# An antibody Fv against a Fusobacterium DUF3139 protein

The target is a DUF3139 domain-containing protein from Fusobacterium, possibly one domain of a longer chain. Its site spans strands and loops that mix hydrophobic, polar and charged side chains.

Target: MDKFKNYLKSFFLFWIIVTLSIGSYHYWKVNGRYHKPEWYRNYEILELNGRKYAIINYDKKSDKFLIVEAIIQDNELILDMKKRVFSDLINVPICHKKFKAVKAIK

Starting Fv: VH: QVQLVQSGAEVKKPGASVKVSCKAFGYDFTSSLLHWVRQAPGQGLEWVGWILAGLDITNYAQKFQGRVTMTRDTSISTAYMELSRLRSDDTAVYYCARFKYGRFPQFIWGQGTMVTVSS VL: DIQMTQSPSSVSASVGDRVTIACRASESISSFLNWYQQRPGKAPQLLIYAASTLHSGVPSRFSGSGSGTDFTLTINSLQPEDFATYYCQQYKSTRYTFGGGTKLEIK

Predicted structure:
Amino acid sequence: MDKFKNYLKSFFLFWIIVTLSIGSYHYWKVNGRYHKPEWYRNYEILELNGRKYAIINYDKKSDKFLIVEAIIQDNELILDMKKRVFSDLINVPICHKKFKAVKAIK
Amino acid sequence: QVQLVQSGAEVKKPGASVKVSCKAFGYDFTSSLLHWVRQAPGQGLEWVGWILAGLDITNYAQKFQGRVTMTRDTSISTAYMELSRLRSDDTAVYYCARFKYGRFPQFIWGQGTMVTVSS
Amino acid sequence: DIQMTQSPSSVSASVGDRVTIACRASESISSFLNWYQQRPGKAPQLLIYAASTLHSGVPSRFSGSGSGTDFTLTINSLQPEDFATYYCQQYKSTRYTFGGGTKLEIK
């Protein structure tokens, strides 16, 4: 009886962990589509006609990048989330950069 | 199907302006650069500029700075190119074009719009 | 703006010939170069992008090579449909430029 109850507890716990893991994966996949976590510091920067843009995501299904207008001050990145667009691949120089801090403004 | 449809031929006098339209079908108009390229009769291709409709960003060839204005109306997926202070050497076919790179490149041209500048 | 110089401006050739067309940039454009074919009365069509990558549906007799400032388009074993005008075009800069064109005529 006690051995059977322990098996049931282990089985139940296993499926709770699997469910939470799947849910966490789907949450990150969905939310990562439009922005990076606040602790993320590595961004690809491109420049279009004197303005700087950060690449936030690439969507393989549509073959498009989510780009956001950005300002770089003292190795800090400021993202203007009001100025975002999905765009086809823009063939311009891309700079990979690690920032001291990243702030998104709405 | 991806398609670019341009406005009809125009005849203008020197000093006037012309505005050519380009309506996009079959793709997300706001996500692509739309280019304008012209070709004078018997001559080569000449890049005029591009517009990124989603951000209303334009970039013009140095030759056309101050004379060309590119705009768009995203509600009808239509781009416009206006060229002012026309000269006889502006006589050309004006094309709009979509140049998409990446995994599935697409290079689509409009049918062209003949603009004739004569006195 | 980056200037693109094509040579020759025209070439006469026969069906089955091998033809080479040159394109030179005024400054390094890495491999950011397109080749277009334009038949009379039609809009241009892409042959090659990234200097050497054939666009979908382009016959394998077309090839591109080069990087930096010097580029070539090669057509092996010319076919009747290949008689057209060819343009190179750089996209390294956000302000694109075309070469002057090379007219390929039947001999």
């Amino acid at each position: 009886m006690d051995k059977f109850k322990n098996y049931l507890k282990s089985f139940f716990l296993f499926w709770i962990i699997v469910t939470l893991s799947i849910g966490s994966y789907h949450y990150w996949k969905v939310n990562g589509r439009y922005h990076k976590p606040e602790w993320y510091r590595n961004y690809e920067i491109l420049e279009l006609n004197g303005r700087k843009y950060a690449i936030i995501n690439y969507d393989k299904k549509s073959d498009k990048f989510l780009i956001v207008e950005a300002i770089i001050q003292d190795n800090e990145l400021i993202l203007d989330m009001k100025k975002r667009v999905f765009s086809d691949l823009i063939n311009v120089p891309i700079c990979h950069k690690k920032f001291k801090a990243v702030k998104a403004i709405k | 199907q991806v398609q670019l449809v341009q406005s009809g031929a125009e005849v203008k006098k020197p000093g006037a302006s012309v505005k050519v339209s380009c309506k996009a079908f079959g793709y997300d108009f706001t996500s692509s650069l739309l280019h304008w390229v012209r070709q004078a009769p018997g001559q080569g291709l000449e890049w005029v500029g591009w517009i990124l409709a989603g951000l209303d960003i334009t970039n013009y060839a140095q030759k056309f700075q101050g004379r060309v204005t590119m705009t768009r109306d995203t509600s009808i997926s239509t781009a416009y190119m206006e060229l002012s202070r026309l000269r006889s050497d502006d006589t050309a076919v004006y094309y709009c074009a979509r140049f998409k790179y990446g995994r599935f490149p697409q290079f689509i041209w409009g049918q062209g719009t003949m603009v004739t500048v004569s006195s | 703006d980056i200037q693109m110089t094509q040579s020759p401006s025209s070439v006469s050739a026969s069906v089955g010939d091998r033809v080479t067309i040159a394109c030179r940039a005024s400054e390094s454009i890495s491999s950011f170069l397109n080749w277009y074919q334009q038949r009379p009365g039609k809009a241009p069509q892409l042959l090659i992008y990234a200097a050497s990558t054939l666009h979908s549906g382009v016959p394998s007799r077309f090839s591109g090579s080069g990087s930096g400032t010097d580029f070539t388009l090669t057509i092996n074993s010319l076919q009747p449909e290949d008689f057209a005008t060819y343009y190179c075009q750089q996209y390294k800069s956000t302000r694109y430029t075309f070469g002057g064109g090379t007219k390929l005529e039947i001999k």

No affinity measurements support what follows; structures and outcomes alike are computed predictions. Heavy- and light-chain residues carry the prefixes H: and L:, target residues carry none, and numbering is sequential along each chain.

## Around Asp63 and Asp88

Trial 1 puts lysine in place of H:Gly102, which grazes Asp63, and glutamine in place of H:Phe104, whose backbone hydrogen-bonds to it. Predicted affinity is lower than for the starting design, which remains the running best. The variant cannot be placed reliably, so the cause is unclear.

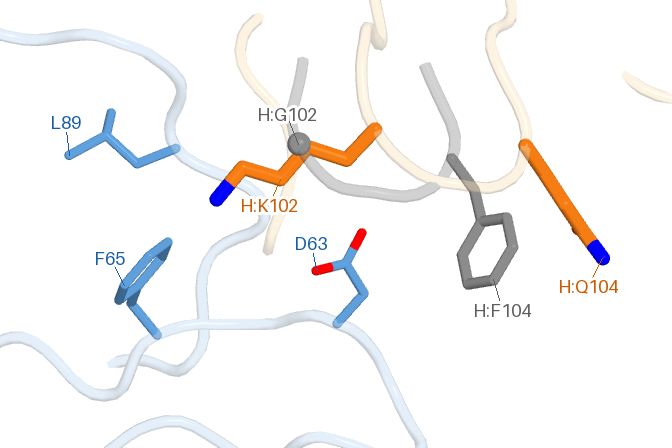
Lysine at H:102 and glutamine at H:104 (orange) replace the old residues (gray), with target Asp63, Phe65 and Leu89 in blue. Here and below, any dashes link polar atoms that lie close in one sampled model; the text counts only contacts that most of the models share.

Trial 2 pairs methionine in place of H:Ser31, which hydrogen-bonds with Lys64, Ser87 and Asp88, with threonine in place of H:Arg98, a salt-bridge partner of Asp88. Computed affinity goes down. The new contacts are uncertain, though threonine cannot make that salt bridge and methionine may crowd its neighbours.

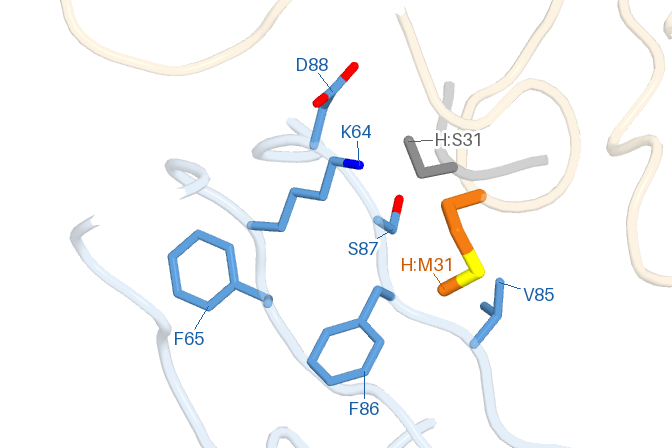
Methionine at H:31 is overlaid on the earlier pose, with Lys64, Ser87 and Asp88.

Trial 3 puts phenylalanine in place of H:Leu33, which makes no consistent target contact. The model says this likely enhances binding, and the variant becomes the running best. The ring rests against Ile90, probably reaching hydrophobic surface that leucine misses. Nearby, H:Ser31 trades its hydrogen bond to Ser87 for packing, H:Ser32 loses its bond to Asp88, and the L:Tyr91 backbone gains one to Asn91.

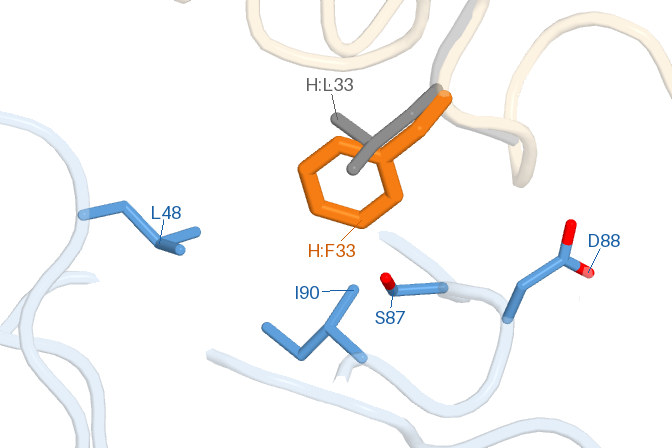
Phenylalanine at H:33 appears with Leu48, Ser87, Asp88 and Ile90.

## Leu89, Tyr53 and Asn91

Trial 4 puts phenylalanine in place of H:Gly102, which brushes Asp63 and Leu89, and methionine in place of L:Lys92, which has no lasting contact. Modelled affinity falls below that of the running best. No dependable structure emerges; the heavy-chain loop may need glycine's flexibility, but neither mutation is tested alone.

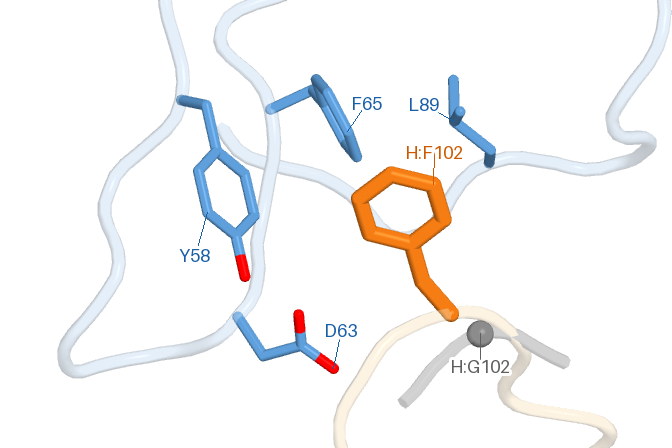
Phenylalanine at H:102 appears with Tyr58, Asp63, Phe65 and Leu89.

Trial 5 combines phenylalanine in place of H:Leu55, which lies against Tyr53 and Val85, with tyrosine in place of L:Phe32, which meets Asn91. Predicted binding weakens. Either larger side chain could disturb the packing, though the geometry is too uncertain to tell.

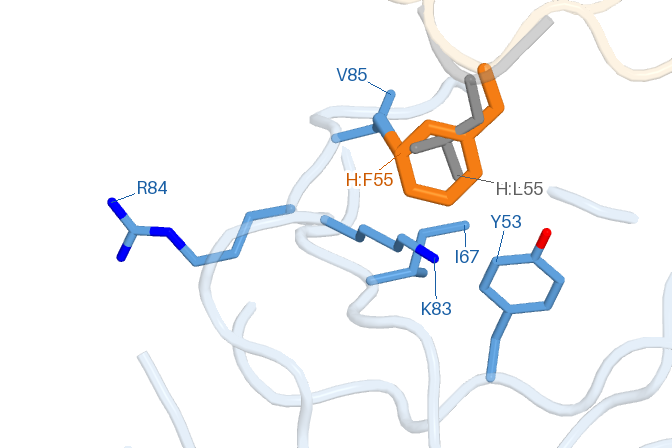
Phenylalanine at H:55 is shown with Tyr53, Ile67 and Val85.

Trial 6 puts tryptophan in place of H:Tyr101, which skims Asp63 and Leu89. By the model's account, this likely diminishes binding. Tryptophan makes the same glancing contacts, so they do not explain the loss.

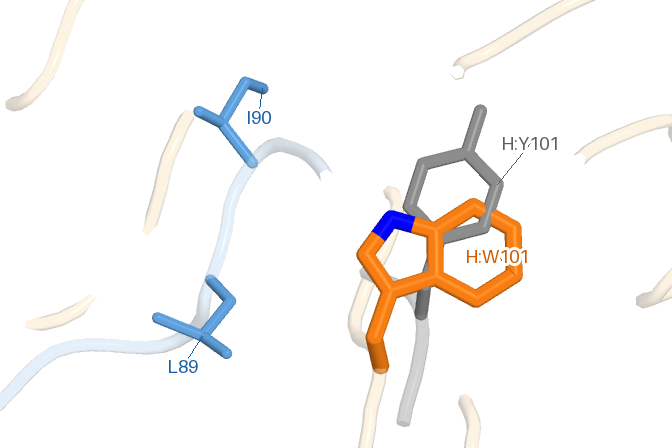
Tryptophan at H:101 is shown with Leu89 and Ile90.

## Ser87 and Leu48

Trial 7 puts tyrosine in place of H:Ser31, which nestles against Lys64, Phe86 and Ser87 and hydrogen-bonds to Asp88. Expected affinity is lower. The variant's position is unresolved, but a spot this enclosed plausibly lacks room for a ring.

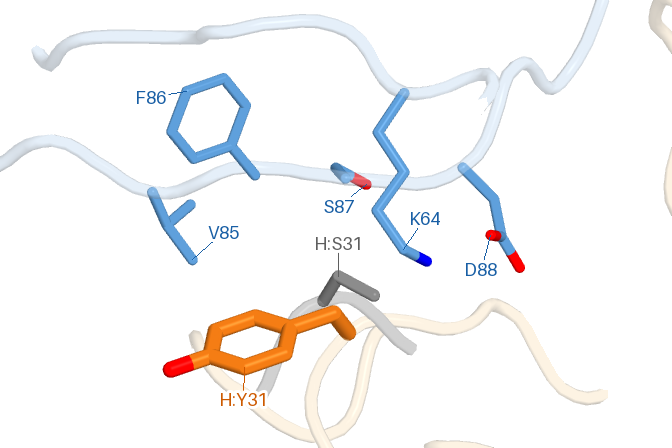
Tyrosine at H:31 appears with Lys64, Phe86, Ser87 and Asp88.

Trial 8 puts phenylalanine in place of that same H:Ser31 and serine in place of H:Leu52, which lightly contacts Leu48 and Ser87. Computed affinity drops sharply. There is no trustworthy pose to inspect; crowding at H:31 is again plausible, and shortening H:52 may add to the cost.

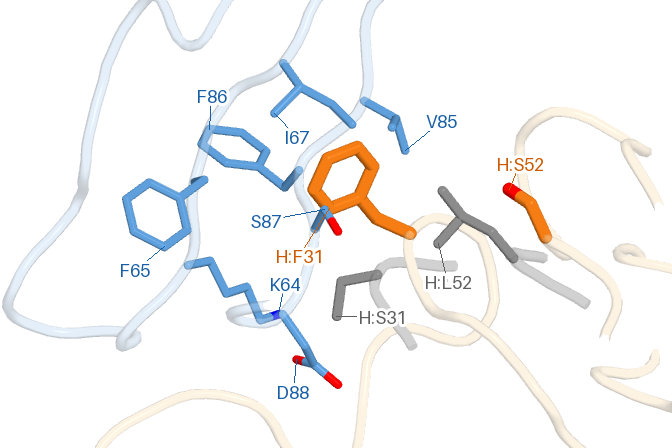
Phenylalanine at H:31 and serine at H:52 are overlaid on the earlier pose, with Lys64, Phe86 and Ser87.

Trial 9 puts valine in place of H:Trp50, which leans on Leu48. The model suggests weaker binding. Valine meets Ile90 instead, and among other rearrangements H:Leu55 leaves Tyr53. The broad indole probably covers this hydrophobic patch better.

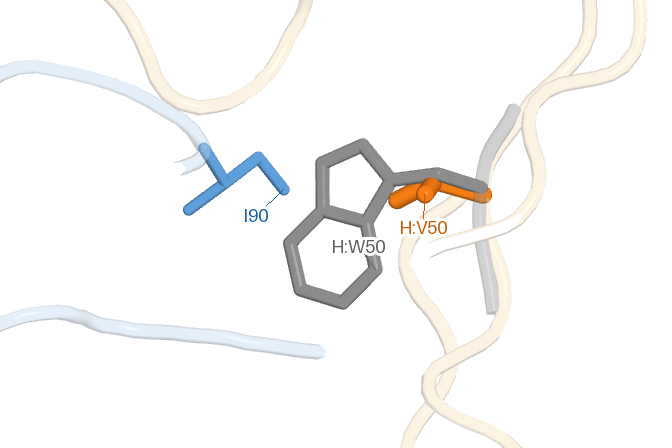
Valine at H:50 appears with Ile90, the old binder overlaid on the new pose.

## The Asp63 and Lys64 edge

Trial 10 puts valine in place of H:Phe104, which sits against Asp63 and hydrogen-bonds to it through the backbone. Predicted affinity is lower, and the new contacts cannot be assigned. Valine has the same backbone groups, so the ring may matter for packing or loop shape.

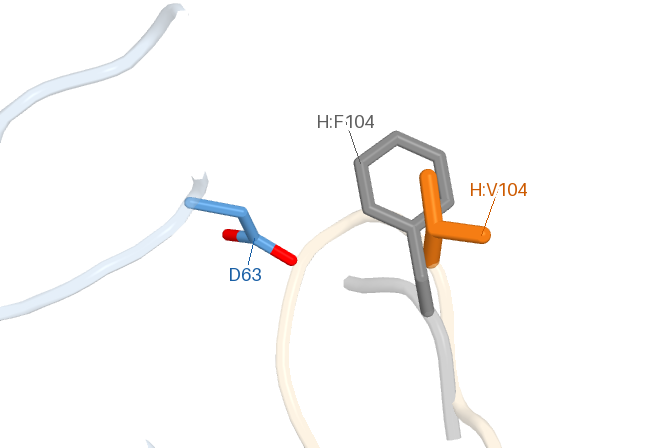
Valine at H:104 is shown with Asp63.

Trial 11 puts phenylalanine in place of H:Thr30, which grazes Val85 and Phe86, and serine in place of H:Asn59, which has no regular partner. Modelled affinity goes down. Neither replacement engages the target firmly. H:Ser32 regains its bond to Asp88, but H:Ser31 leaves Ser87 and the salt bridge from H:Asp28 to Lys64 breaks, perhaps outweighing that gain.

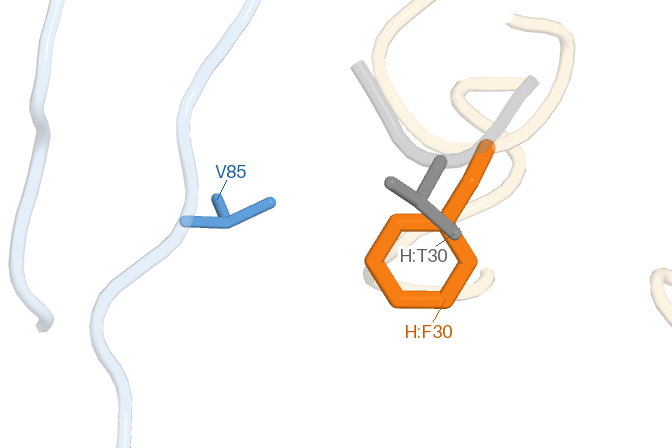
Phenylalanine at H:30 is shown with Val85.

Trial 12 puts glutamine in place of H:Ser31, amid Lys64, Phe86, Ser87 and Asp88. The calculation says binding likely suffers. Glutamine keeps the backbone pairing with Asp88 but lacks serine's additional hydrogen bond to it. Despite some new contacts nearby, H:Asp28 again loses Lys64, suggesting that a longer side chain displaces the loop.

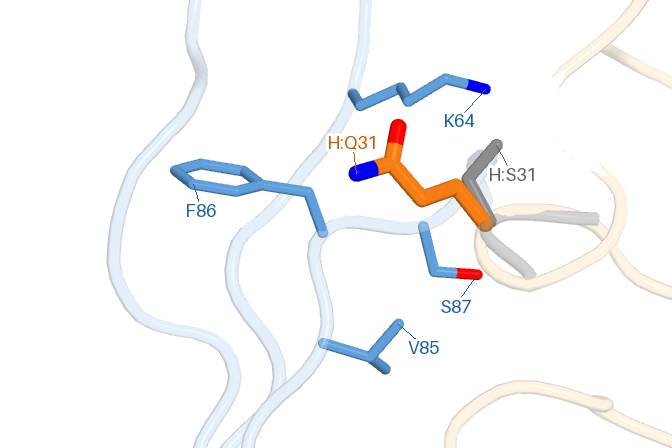
Glutamine at H:31 appears with Lys64, Phe86 and Ser87, the old binder overlaid on the new pose.

Trial 13 puts arginine in place of H:Lys100, which salt-bridges to Asp63 and touches Asp88, and glycine in place of H:Phe104, another Asp63 partner. Expected affinity is lower, with no settled pose. Arginine preserves the charge but changes its geometry, while glycine may loosen the loop; either could be responsible.

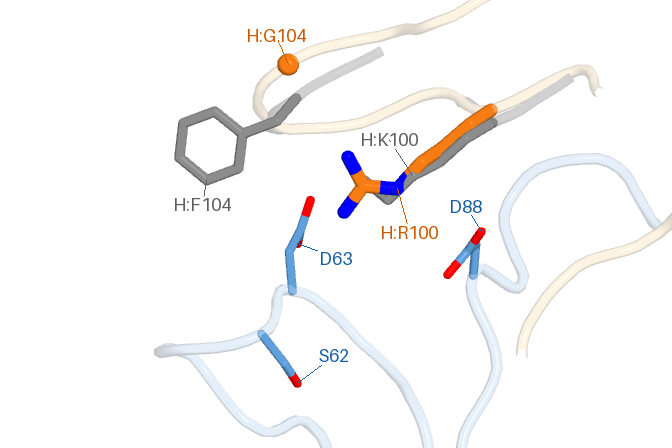
Arginine at H:100 and glycine at H:104 appear with Ser62, Asp63 and Asp88.

## From Ser87 across to Asn49

Trial 14 puts histidine in place of H:Leu52, which only brushes Leu48 and Ser87. Computed affinity goes up, and histidine joins H:Phe33 in the running best. It hydrogen-bonds to Ser87, whose hydroxyl probably suits a polar ring better than leucine. H:Ser32 also bonds to Asp88 and H:Ile57 reaches Arg51, while H:Ser31 leaves Ser87 and L:Tyr91 loses its bond to Asn91.

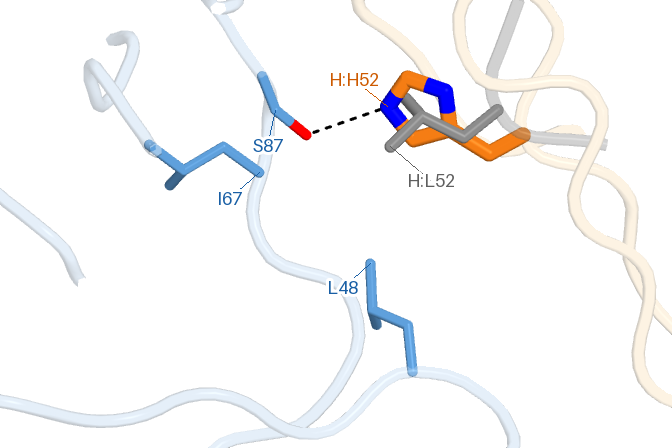
Histidine at H:52 is shown with Leu48, Ile67 and Ser87.

Trial 15 puts glutamate in place of both H:Phe33, now lying against Leu48, Asp88, Leu89 and Ile90, and H:Gly102, which skims Asp63. The model says binding likely weakens. The pose shifts, and the glutamates hydrogen-bond to the backbones of Asn91 and Leu89, respectively. However, H:33 gives up Leu48 and H:Glu102 sits near Asp88, so lost hydrophobic packing and charge repulsion may both contribute.

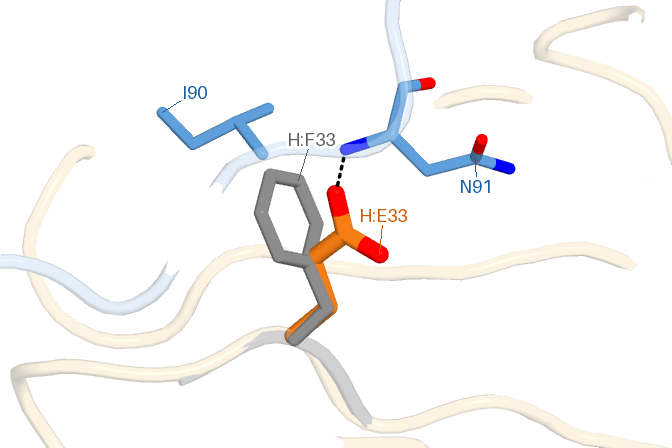
Glutamate at H:33 appears with Ile90 and Asn91, the old binder overlaid on the new pose.

Trial 16 puts glutamine in place of H:Asn59, which just reaches Asn49, and glutamate in place of L:Thr94, which rests on Ile90. Predicted affinity is higher, and both mutations carry forward. In a shifted pose, H:Gln59 presses against Asn49 and hydrogen-bonds to it, while L:Glu94 bonds to its backbone. Longer polar side chains seem to bridge the gap, though their contributions cannot be separated.

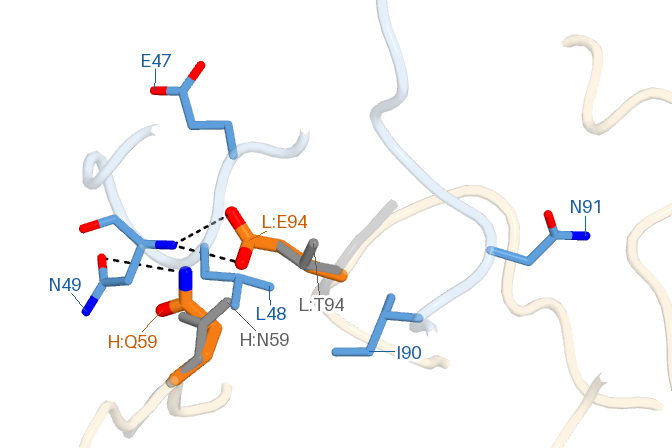
Glutamine at H:59 and glutamate at L:94 appear with Leu48, Asn49 and Ile90.

## In and around the hydrophobic patch

Trial 17 puts glutamine in place of H:Phe99, which has no persistent target contact. Computed affinity is about level, and the running best keeps phenylalanine. Glutamine finds no partner either, which may explain the tolerance, although H:Phe33 slips off Asp88 and L:Phe32 off Val92.

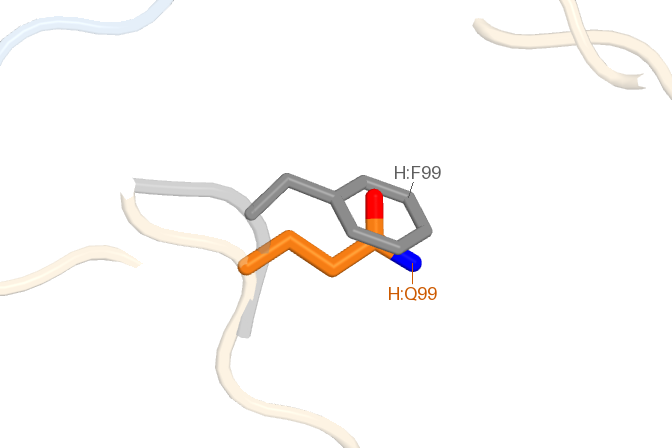
Glutamine at H:99 is shown with no target residue near enough to draw.

Trial 18 puts tryptophan in place of H:Phe33, which covers Leu48 and Asp88 through Ile90, and aspartate in place of L:Ser93, which has no stable contact. The model indicates that binding likely diminishes. Tryptophan keeps only Leu48 and Ile90, and the pose moves, adding contacts elsewhere but costing H:Trp50 its packing with Ile90 and H:Gln59 its packing with Asn49. The indole may be too large, though the aspartate could also matter.

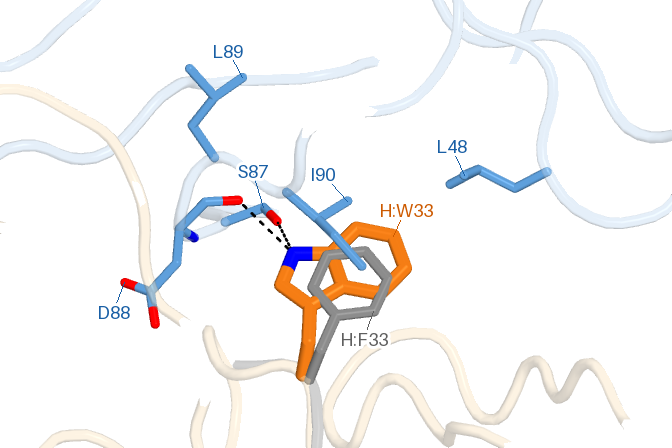
Tryptophan at H:33 appears with Leu48, Asp88, Leu89 and Ile90.

## The whole interface

The overall best is the trial 16 design, carrying H:Phe33, H:His52, H:Gln59 and L:Glu94. Its predicted binding is far better than the starting design's, and its interface is modelled with moderate confidence.

Final Fv: VH: QVQLVQSGAEVKKPGASVKVSCKAFGYDFTSSFLHWVRQAPGQGLEWVGWIHAGLDITQYAQKFQGRVTMTRDTSISTAYMELSRLRSDDTAVYYCARFKYGRFPQFIWGQGTMVTVSS VL: DIQMTQSPSSVSASVGDRVTIACRASESISSFLNWYQQRPGKAPQLLIYAASTLHSGVPSRFSGSGSGTDFTLTINSLQPEDFATYYCQQYKSERYTFGGGTKLEIK

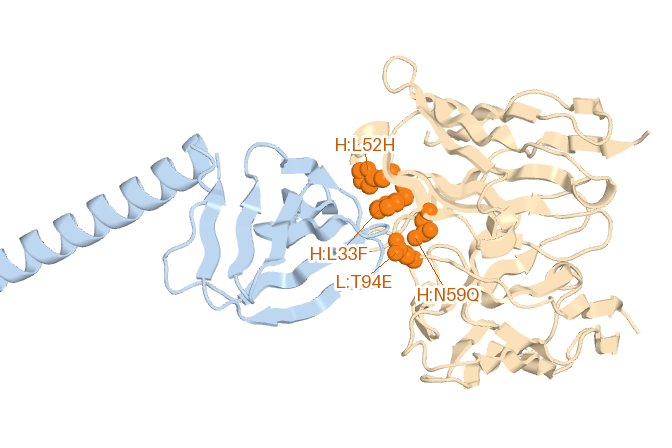
The final complex shows the target in pale blue, the binder in pale orange and the changed side chains as orange spheres.

The predictions favor aromatic cover for Leu48 and Ile90, from phenylalanine at H:33 and tryptophan at H:50, with aliphatic H:Leu55 and H:Ile57 against Tyr53. Around this patch they favor polar groups that reach a partner: histidine at H:52 for Ser87, and H:Gln59 together with L:Glu94 for Asn49. The best model also retains complementary charges, with H:Asp28 facing Lys64, H:Arg98 facing Asp88 and H:Lys100 facing Asp63.

They argue against enlarging the serine at H:31, trimming H:Trp50 or H:Phe104, and putting tryptophan at H:101. Less certainly, because the mutations come in pairs, they discourage replacing H:Gly102, especially with an acid near Asp88, and making H:33 acidic or bulkier than phenylalanine.